# Fitting a minibinder to a MarR family regulator

A histidine offers the only aromatic ring at this site, sharing a helix with a glutamate and several nonpolar side chains. The target is a DNA-binding transcriptional regulator of the MarR family from Actinomycetes, possibly just one domain of it. Every structure and outcome here comes from computation, with nothing measured.

Target sequence: MEEPPNELAWAVHHLATAAAEVDAATARRMGLSAGDFLALKHLMVAEEPIGPVELGRLLGLTSGAATGLVDRLQRAGWVDRAPHPGDRRRQVLTATPRTTEAVLAELHPLAGDIARVSAALPAEHRRLVIDVLHDLARLHRRRTGEGRSSDRAKVE

The starting binder, 77 residues long: MSNFLDKVKKKYMEQSLEELEEIKEKGKDDSEEFEYLYKQAKEYLERIDNGENIEFDDEFYEKFIRPLQKVRRRQRQ

Here is the predicted structure of the unmutated complex.
Amino acid sequence: MEEPPNELAWAVHHLATAAAEVDAATARRMGLSAGDFLALKHLMVAEEPIGPVELGRLLGLTSGAATGLVDRLQRAGWVDRAPHPGDRRRQVLTATPRTTEAVLAELHPLAGDIARVSAALPAEHRRLVIDVLHDLARLHRRRTGEGRSSDRAKVE
Amino acid sequence: MSNFLDKVKKKYMEQSLEELEEIKEKGKDDSEEFEYLYKQAKEYLERIDNGENIEFDDEFYEKFIRPLQKVRRRQRQ
């Protein structure tokens, strides 16, 4: 008989799995593959303009695969290309208003549900839950090999 | 501090304001409804830039997103 000594670990696993399922369902409703949707997520949160090379690196793609992905997204109206403001030879990618609106429409109901869950908690319990989730996110990031200083902006 | 949804909200407001500024500059809409929406877009982006968390709840959807979609449809013909 095994005790469930890692009830928290199981809960984290189930949440992560559910979140991945939400992403997959969202991508399907937008007519996108999971990889295409992940690309859009990177573009929407990038603080600095990024181009096809940088996007491919983030996704773990070859240069040819990254080019094909960008072309597909552009033709479908999800992404625009523009010259880099500081270097004409470079291209930067931006998510179109169609992308941001579609993503907000898909995620708004879930965000509202989460807010209701949060509001049902006493403030001290809410703070505790938030702190623990932040700690768990840091633990997961360390396992990706990006636990060095370059990763601070993604979760926190 | 920043998370995915907060970043998407900011980008959406920036794109929305750029679009509304273009419409206003070209004189394509001068209704009171449009002017109110334009003012709202500027105020929302300013609040986001100041670090305020803006809820994209049902009220925001009805008061900002739906009117913006109507303005967009008028421009597309």

The binder's first helix lies across target residues including M44, V45, T100 and L104. A binder loop reaches the histidine, H108, and the third helix meets the glutamate, E101. Each mutant is made from the best design so far and compared with it.

## 1. D57Y

Binder D57, in the loop, only grazes target H108. What happens when this small acid becomes a tyrosine?

Result: The mutant ranks higher, and D57Y is carried forward. Y57 rests against target L104 and H108 and hydrogen bonds to the L104 backbone. Binder I65 also reaches L104, while binder F56 loses its contacts with L104 and H108. The gain may come from the new ring, from removing the acid, or from the loop resettling.

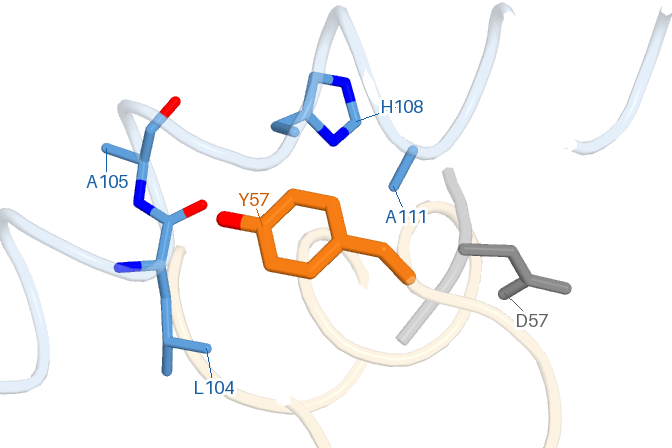
D57Y near target L104, A105, H108 and A111, with the old binder overlaid on the new pose, the old side chain gray, the new one orange and target residues blue. In every panel, a dashed line is a polar contact in that particular model; the text counts only contacts that most of the models share.

## 2. K9Q and F34G

Binder K9, in the first helix, brushes target L104, and F34, in the second, has no lasting contact with the target. Can edits so peripheral matter?

Result: The pair is computed to be favorable, and both edits stay. Q9 still only brushes L104, and G34 makes no lasting contact. Elsewhere, binder Y12 gains a hydrogen bond to target E101 and binder F60 meets L104, while Y57 leaves L104 and Q69 loses its packing against E101. The effect looks indirect, and neither edit can be credited alone.

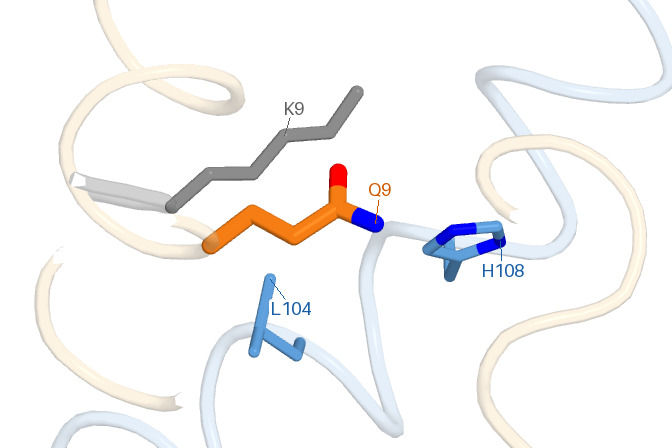
K9Q beside target L104 and H108.

## 3. L5T

Binder L5, in the first helix, lies against target L104 and L107. How does a smaller, more polar threonine fare between these leucines?

Result: The mutant ranks about level and is not kept. T5 touches only L107. Binder F4 loses target M44 and V103, and F60 loses L104, but binder Q9 gains a hydrogen bond to H108, which may offset the lost packing.

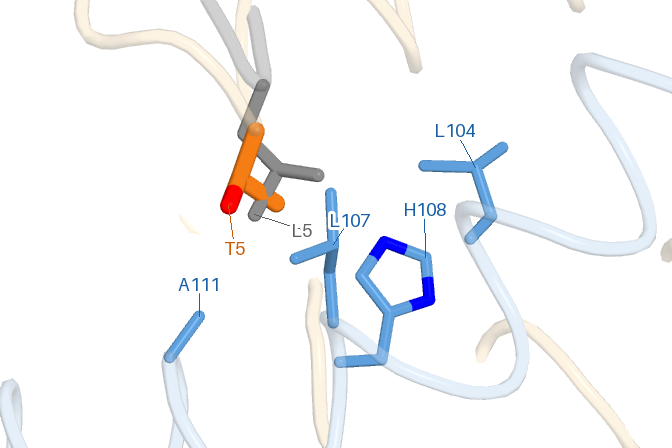
L5T with target L104, L107, H108 and A111.

## 4. Y12F

Binder Y12, in the first helix, covers target T100, E101 and L104 and hydrogen bonds to E101. Is the ring enough without its hydroxyl?

Result: Y12F is expected to reduce affinity and is dropped. F12 covers the same residues, but the hydrogen bond is gone, and binder I65 loses contact with E101. The hydroxyl probably gives the partly covered carboxylate a polar partner.

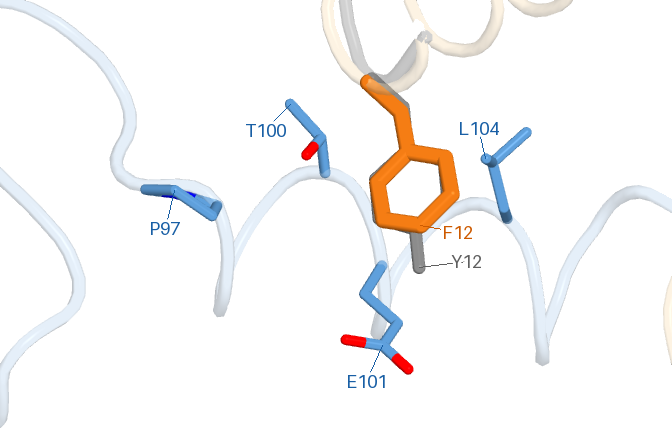
Y12F with target P97, T100, E101 and L104.

## 5. Q69F

Binder Q69, in the third helix, also hydrogen bonds to target E101. What if phenylalanine takes its place?

Result: This mutant scores below the best design so far. F69 leans on E101 with no hydrogen bond, while binder I65 loses E101 and F60 loses target L104. A nonpolar ring seems a poor exchange for an amide beside a charged group.

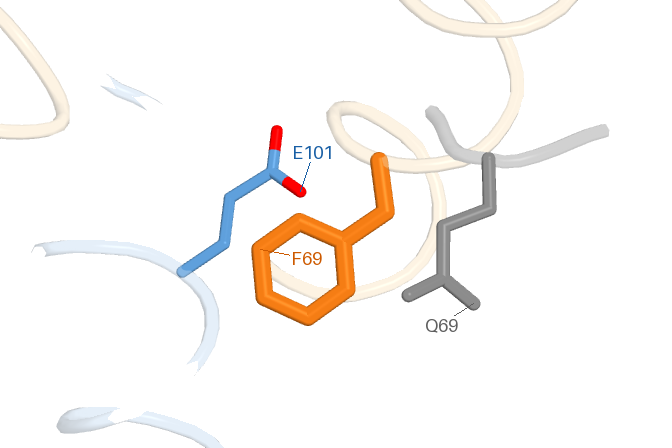
Q69F next to target E101.

## 6. F4D

Binder F4, near the start of the first helix, nestles among target K41, M44, V45 and V103. With a lysine nearby, would aspartate suit this spot?

Result: The mutant is expected to be a much weaker binder and is discarded. Its placement on the target is too uncertain to read contacts from. The patch is mostly nonpolar, so a short charged side chain would presumably leave it unfilled and be costly to strip of water.

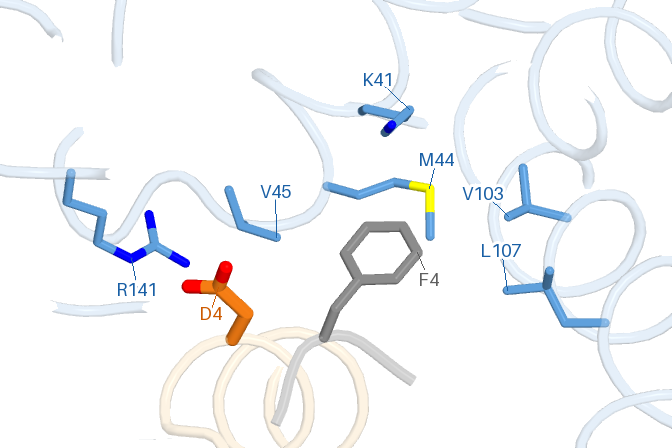
F4D with target residues including K41, M44, V45, V103 and L107.

## 7. F4R and Q15G

Binder F4 occupies that same patch. Farther along its helix, Q15 touches target P97 and hydrogen bonds to T100 and the backbone of A95. What do arginine and glycine do in their places?

Result: The pair ranks far lower, again with no reliable placement. Arginine would bring charge to a greasy patch beside target K41, while glycine removes the Q15 side chain and tends to loosen helices. Either could be responsible.

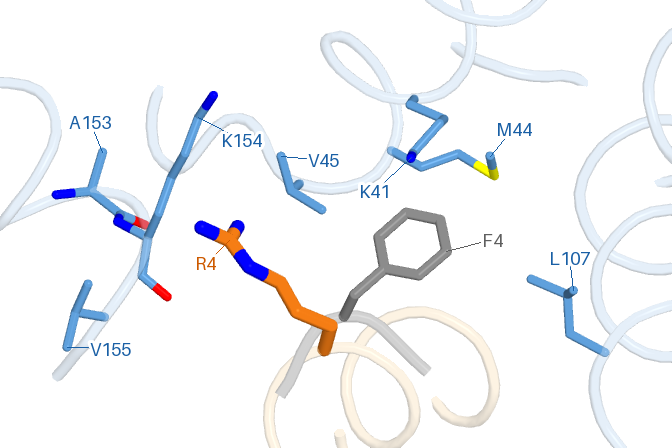
F4R overlaid on the earlier design's pose, with target residues including K41, M44, V45 and L107.

## 8. I65S

Binder I65, in the third helix, sits against target E101 and L104. Does serine, small and polar, belong here?

Result: The edit is computed to be unfavorable. S65 hardly reaches E101 and no longer meets L104, which binder F60 also loses. Serine is probably too short to fill the space.

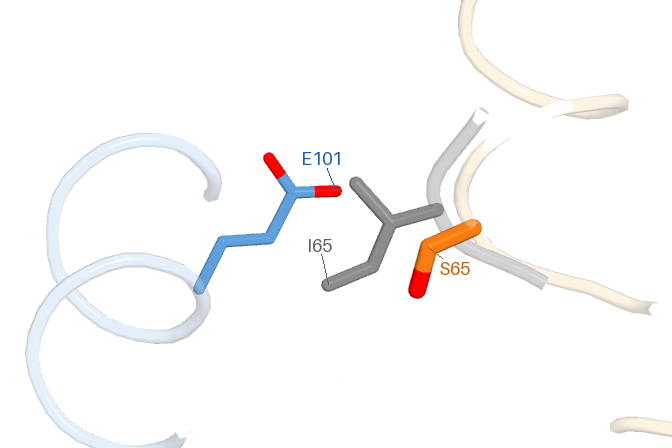
I65S near target E101, with the old binder overlaid on the new pose.

## 9. I65L

Starting again from binder I65 against target E101 and L104, what about leucine, which has the same size but branches differently?

Result: Leucine also ranks lower, so isoleucine stays. L65 makes only glancing contact with E101 and loses L104. Together with serine, this suggests that the position depends on shape as well as nonpolar bulk.

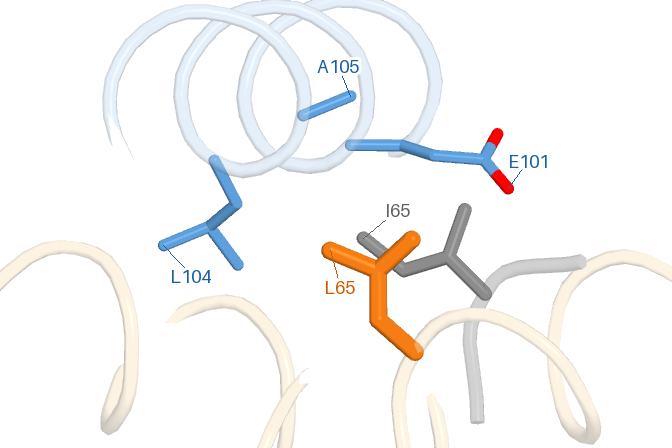
I65L with target E101, L104 and A105.

## 10. Y57H

In the best design so far, binder Y57 meets target H108 through a backbone hydrogen bond. What follows if its ring becomes a smaller, more polar histidine?

Result: Y57H is expected to enhance affinity greatly and is carried forward. H57 itself has no lasting contact with the target, but binder D58 now lies against H108, and Q69 regains its packing against E101. Histidine may let the loop seat its neighbors better than tyrosine or aspartate does, though the contacts hardly explain so large a gain.

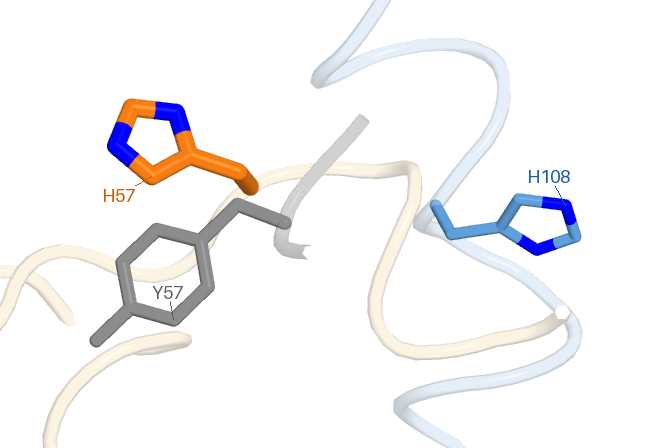
Y57H near target H108.

## 11. Q69K

Binder Q69 now both hydrogen bonds to target E101 and rests against it. How does lysine, opposite in charge to the glutamate, compare?

Result: The mutant scores below the best design so far, even though K69 keeps the packing and forms a salt bridge with E101. Binder R72 already pairs with that glutamate, so another positive charge may add little. Both lysine and phenylalanine lack the amide, which seems to fit this spot better.

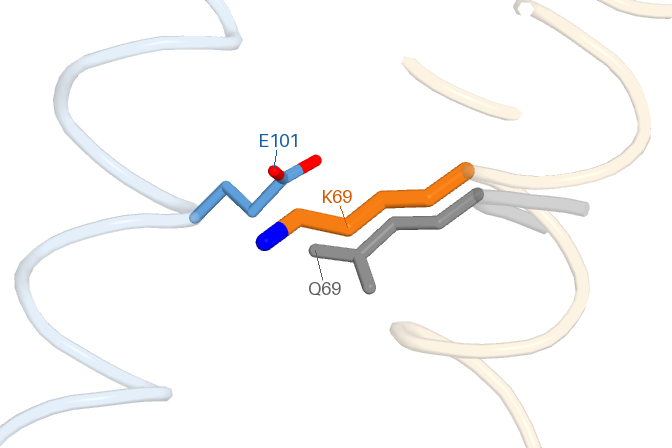
Q69K next to target E101.

## 12. Y12F

Binder Y12 still covers target T100, E101 and L104 and hydrogen bonds to E101. Does phenylalanine fare differently now that the loop carries H57?

Result: This time the mutant ranks far lower. F12 again keeps the packing without the hydrogen bond, and binder F60 loses L104. The same direction in two backgrounds strengthens the case for the hydroxyl.

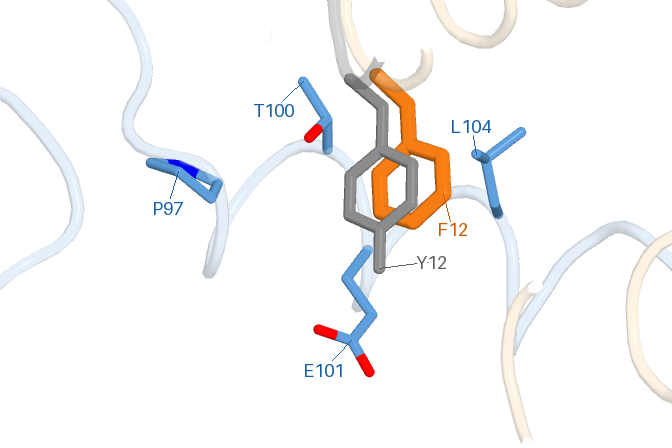
Y12F in the H57 design, with target P97, T100, E101 and L104.

## 13. F4M and K11Q

Binder F4 contacts target K41, M44, V45 and V103, and K11, two turns along, touches T100. Can methionine and glutamine do the same jobs?

Result: The pair is computed to be strongly unfavorable. Q11 keeps T100, but M4 holds only V45. Binder K7 loses V45 and its salt bridge to target E47, and F56 loses L104, although F60 gains H108. A flexible chain may fill the patch less well than a broad ring, but K11Q could share the blame.

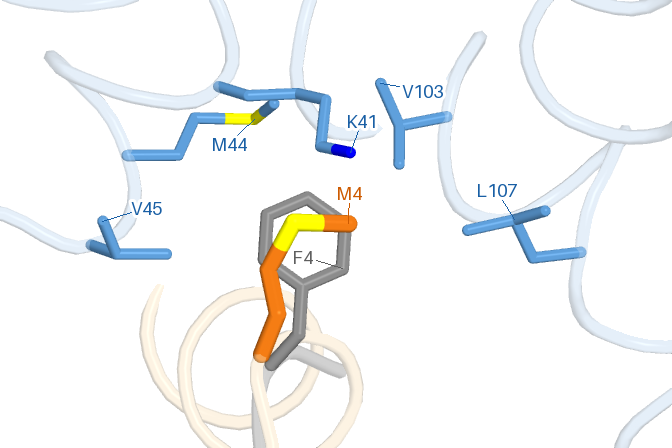
F4M with target K41, M44, V45, V103 and L107.

## 14. F56L

Binder F56, in the loop, spans target L104, H108 and A111. Is leucine an adequate substitute?

Result: A much weaker binder is expected, so F56 stays. L56 keeps L104 and H108 but misses A111, and binder D58 trades its packing against H108 for a backbone hydrogen bond. The ring's greater reach and flat face probably help seat the loop.

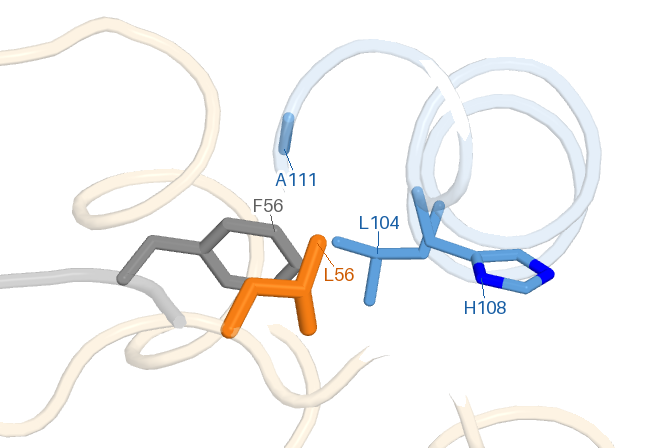
F56L with target L104, H108 and A111.

## 15. E55L and F56L

Binder E55 has no lasting contact with the target, while its neighbor F56 touches L104, H108 and A111. What if both become leucine?

Result: This mutant, too, scores far below the best design so far. Neither leucine stays in contact with the target. Binder D58 loses target G112, and Y61 loses A105 and H108, while H57 gains H108 and F4 gains L107. F56L alone is already costly, and E55L evidently does not rescue it.

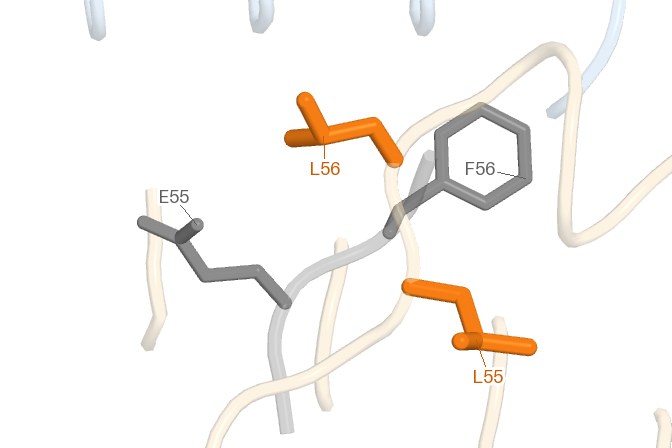
E55L and F56L, with the old binder overlaid on the new pose and no target residue close enough to draw.

## 16. I23A

Binder I23 lies late in the first helix, with no persistent target contact. Does trimming it to alanine register?

Result: The ranking is essentially unchanged, and the edit is not kept. A23 is likewise out of contact, and alanine suits a helix, which may be why little changes.

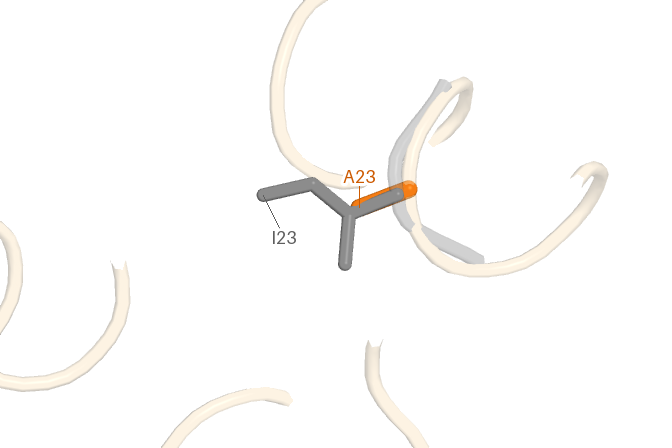
I23A, with no target residue near enough to draw.

## 17. K7D

Binder K7, in the first helix, lies along target V45 and forms a salt bridge with E47. How does the interface respond to a reversed charge?

Result: K7D is expected to reduce affinity sharply and is dropped. D7 only skims target M44 and V45, and the salt bridge disappears. Aspartate lacks lysine's long hydrocarbon stem and may also repel E47.

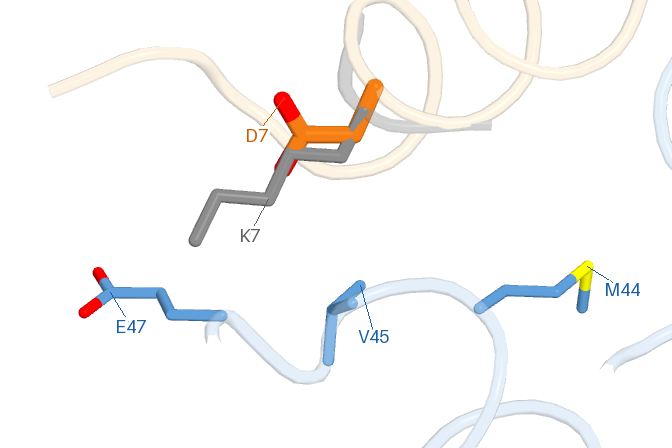
K7D with target M44, V45 and E47.

## 18. L5T and N50K

Binder L5 now touches only target L107, and N50, in the second helix, makes no lasting contact. What do threonine and lysine bring together?

Result: The pair ranks far lower and is not kept. T5 retains L107, and K50 stays out of contact. Binder D58 loses target H108 and G112, and Y61 loses H108. In exchange, F4 gains L107, Q9 gains L104, and H57 gains a backbone hydrogen bond to H108. L5T was neutral in an earlier background, so the cause could be N50K, the combination, or a different response to T5 with H57 present.

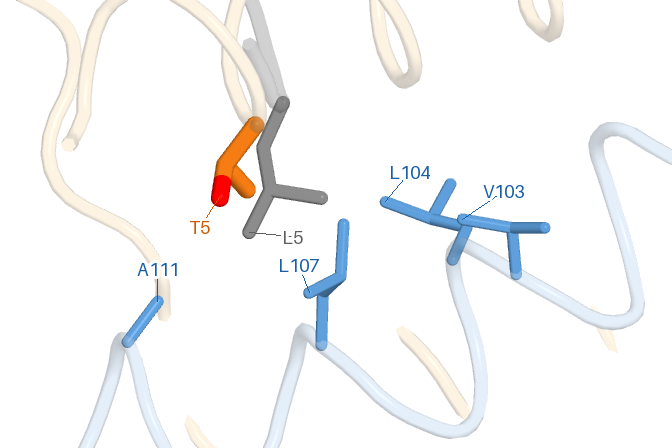
L5T with target V103, L104, L107 and A111.

## What this target wants

The best design overall comes from mutant 10 and carries K9Q, F34G and D57H. It ranks far above the start, with a confidently predicted interface.

Final sequence: MSNFLDKVQKKYMEQSLEELEEIKEKGKDDSEEGEYLYKQAKEYLERIDNGENIEFHDEFYEKFIRPLQKVRRRQRQ

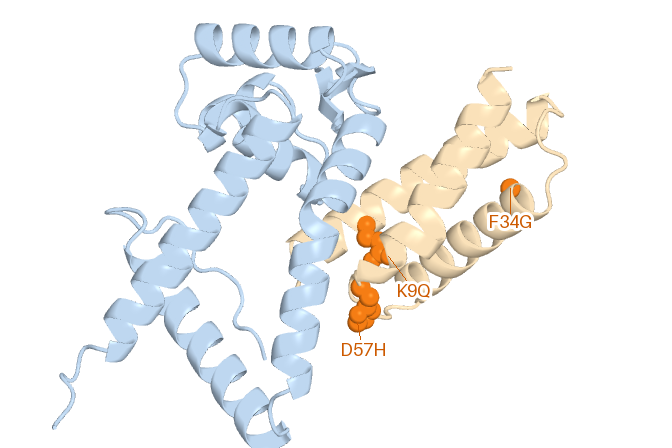
The final complex, with the target pale blue, the binder pale orange and side chains that differ from the start as orange spheres.

On the binder's first helix, the predictions favor phenylalanine at 4 for the target's patch around M44, V45 and V103, lysine at 7 for E47, and tyrosine at 12 to cover L104 while hydrogen bonding to E101. Binder V8 and Q15 add packing and hydrogen bonds, though neither is tested alone.

In the binder's loop, they favor phenylalanine at 56 across target L104, H108 and A111, and histidine at 57, which appears to act through its neighbors. On the third helix, they favor isoleucine at 65 against L104 and E101, and glutamine at 69 as a neutral partner for E101, alongside the salt bridge from binder R72.

The predictions argue against an acid at binder position 4 or 7, removing the hydroxyl at 12, shrinking the ring at 56, serine or leucine at 65, and phenylalanine or lysine at 69. Even similar side chains are computed to be poor substitutes at several of these contacts, while the favorable edits lie at the edge of the interface or beyond it.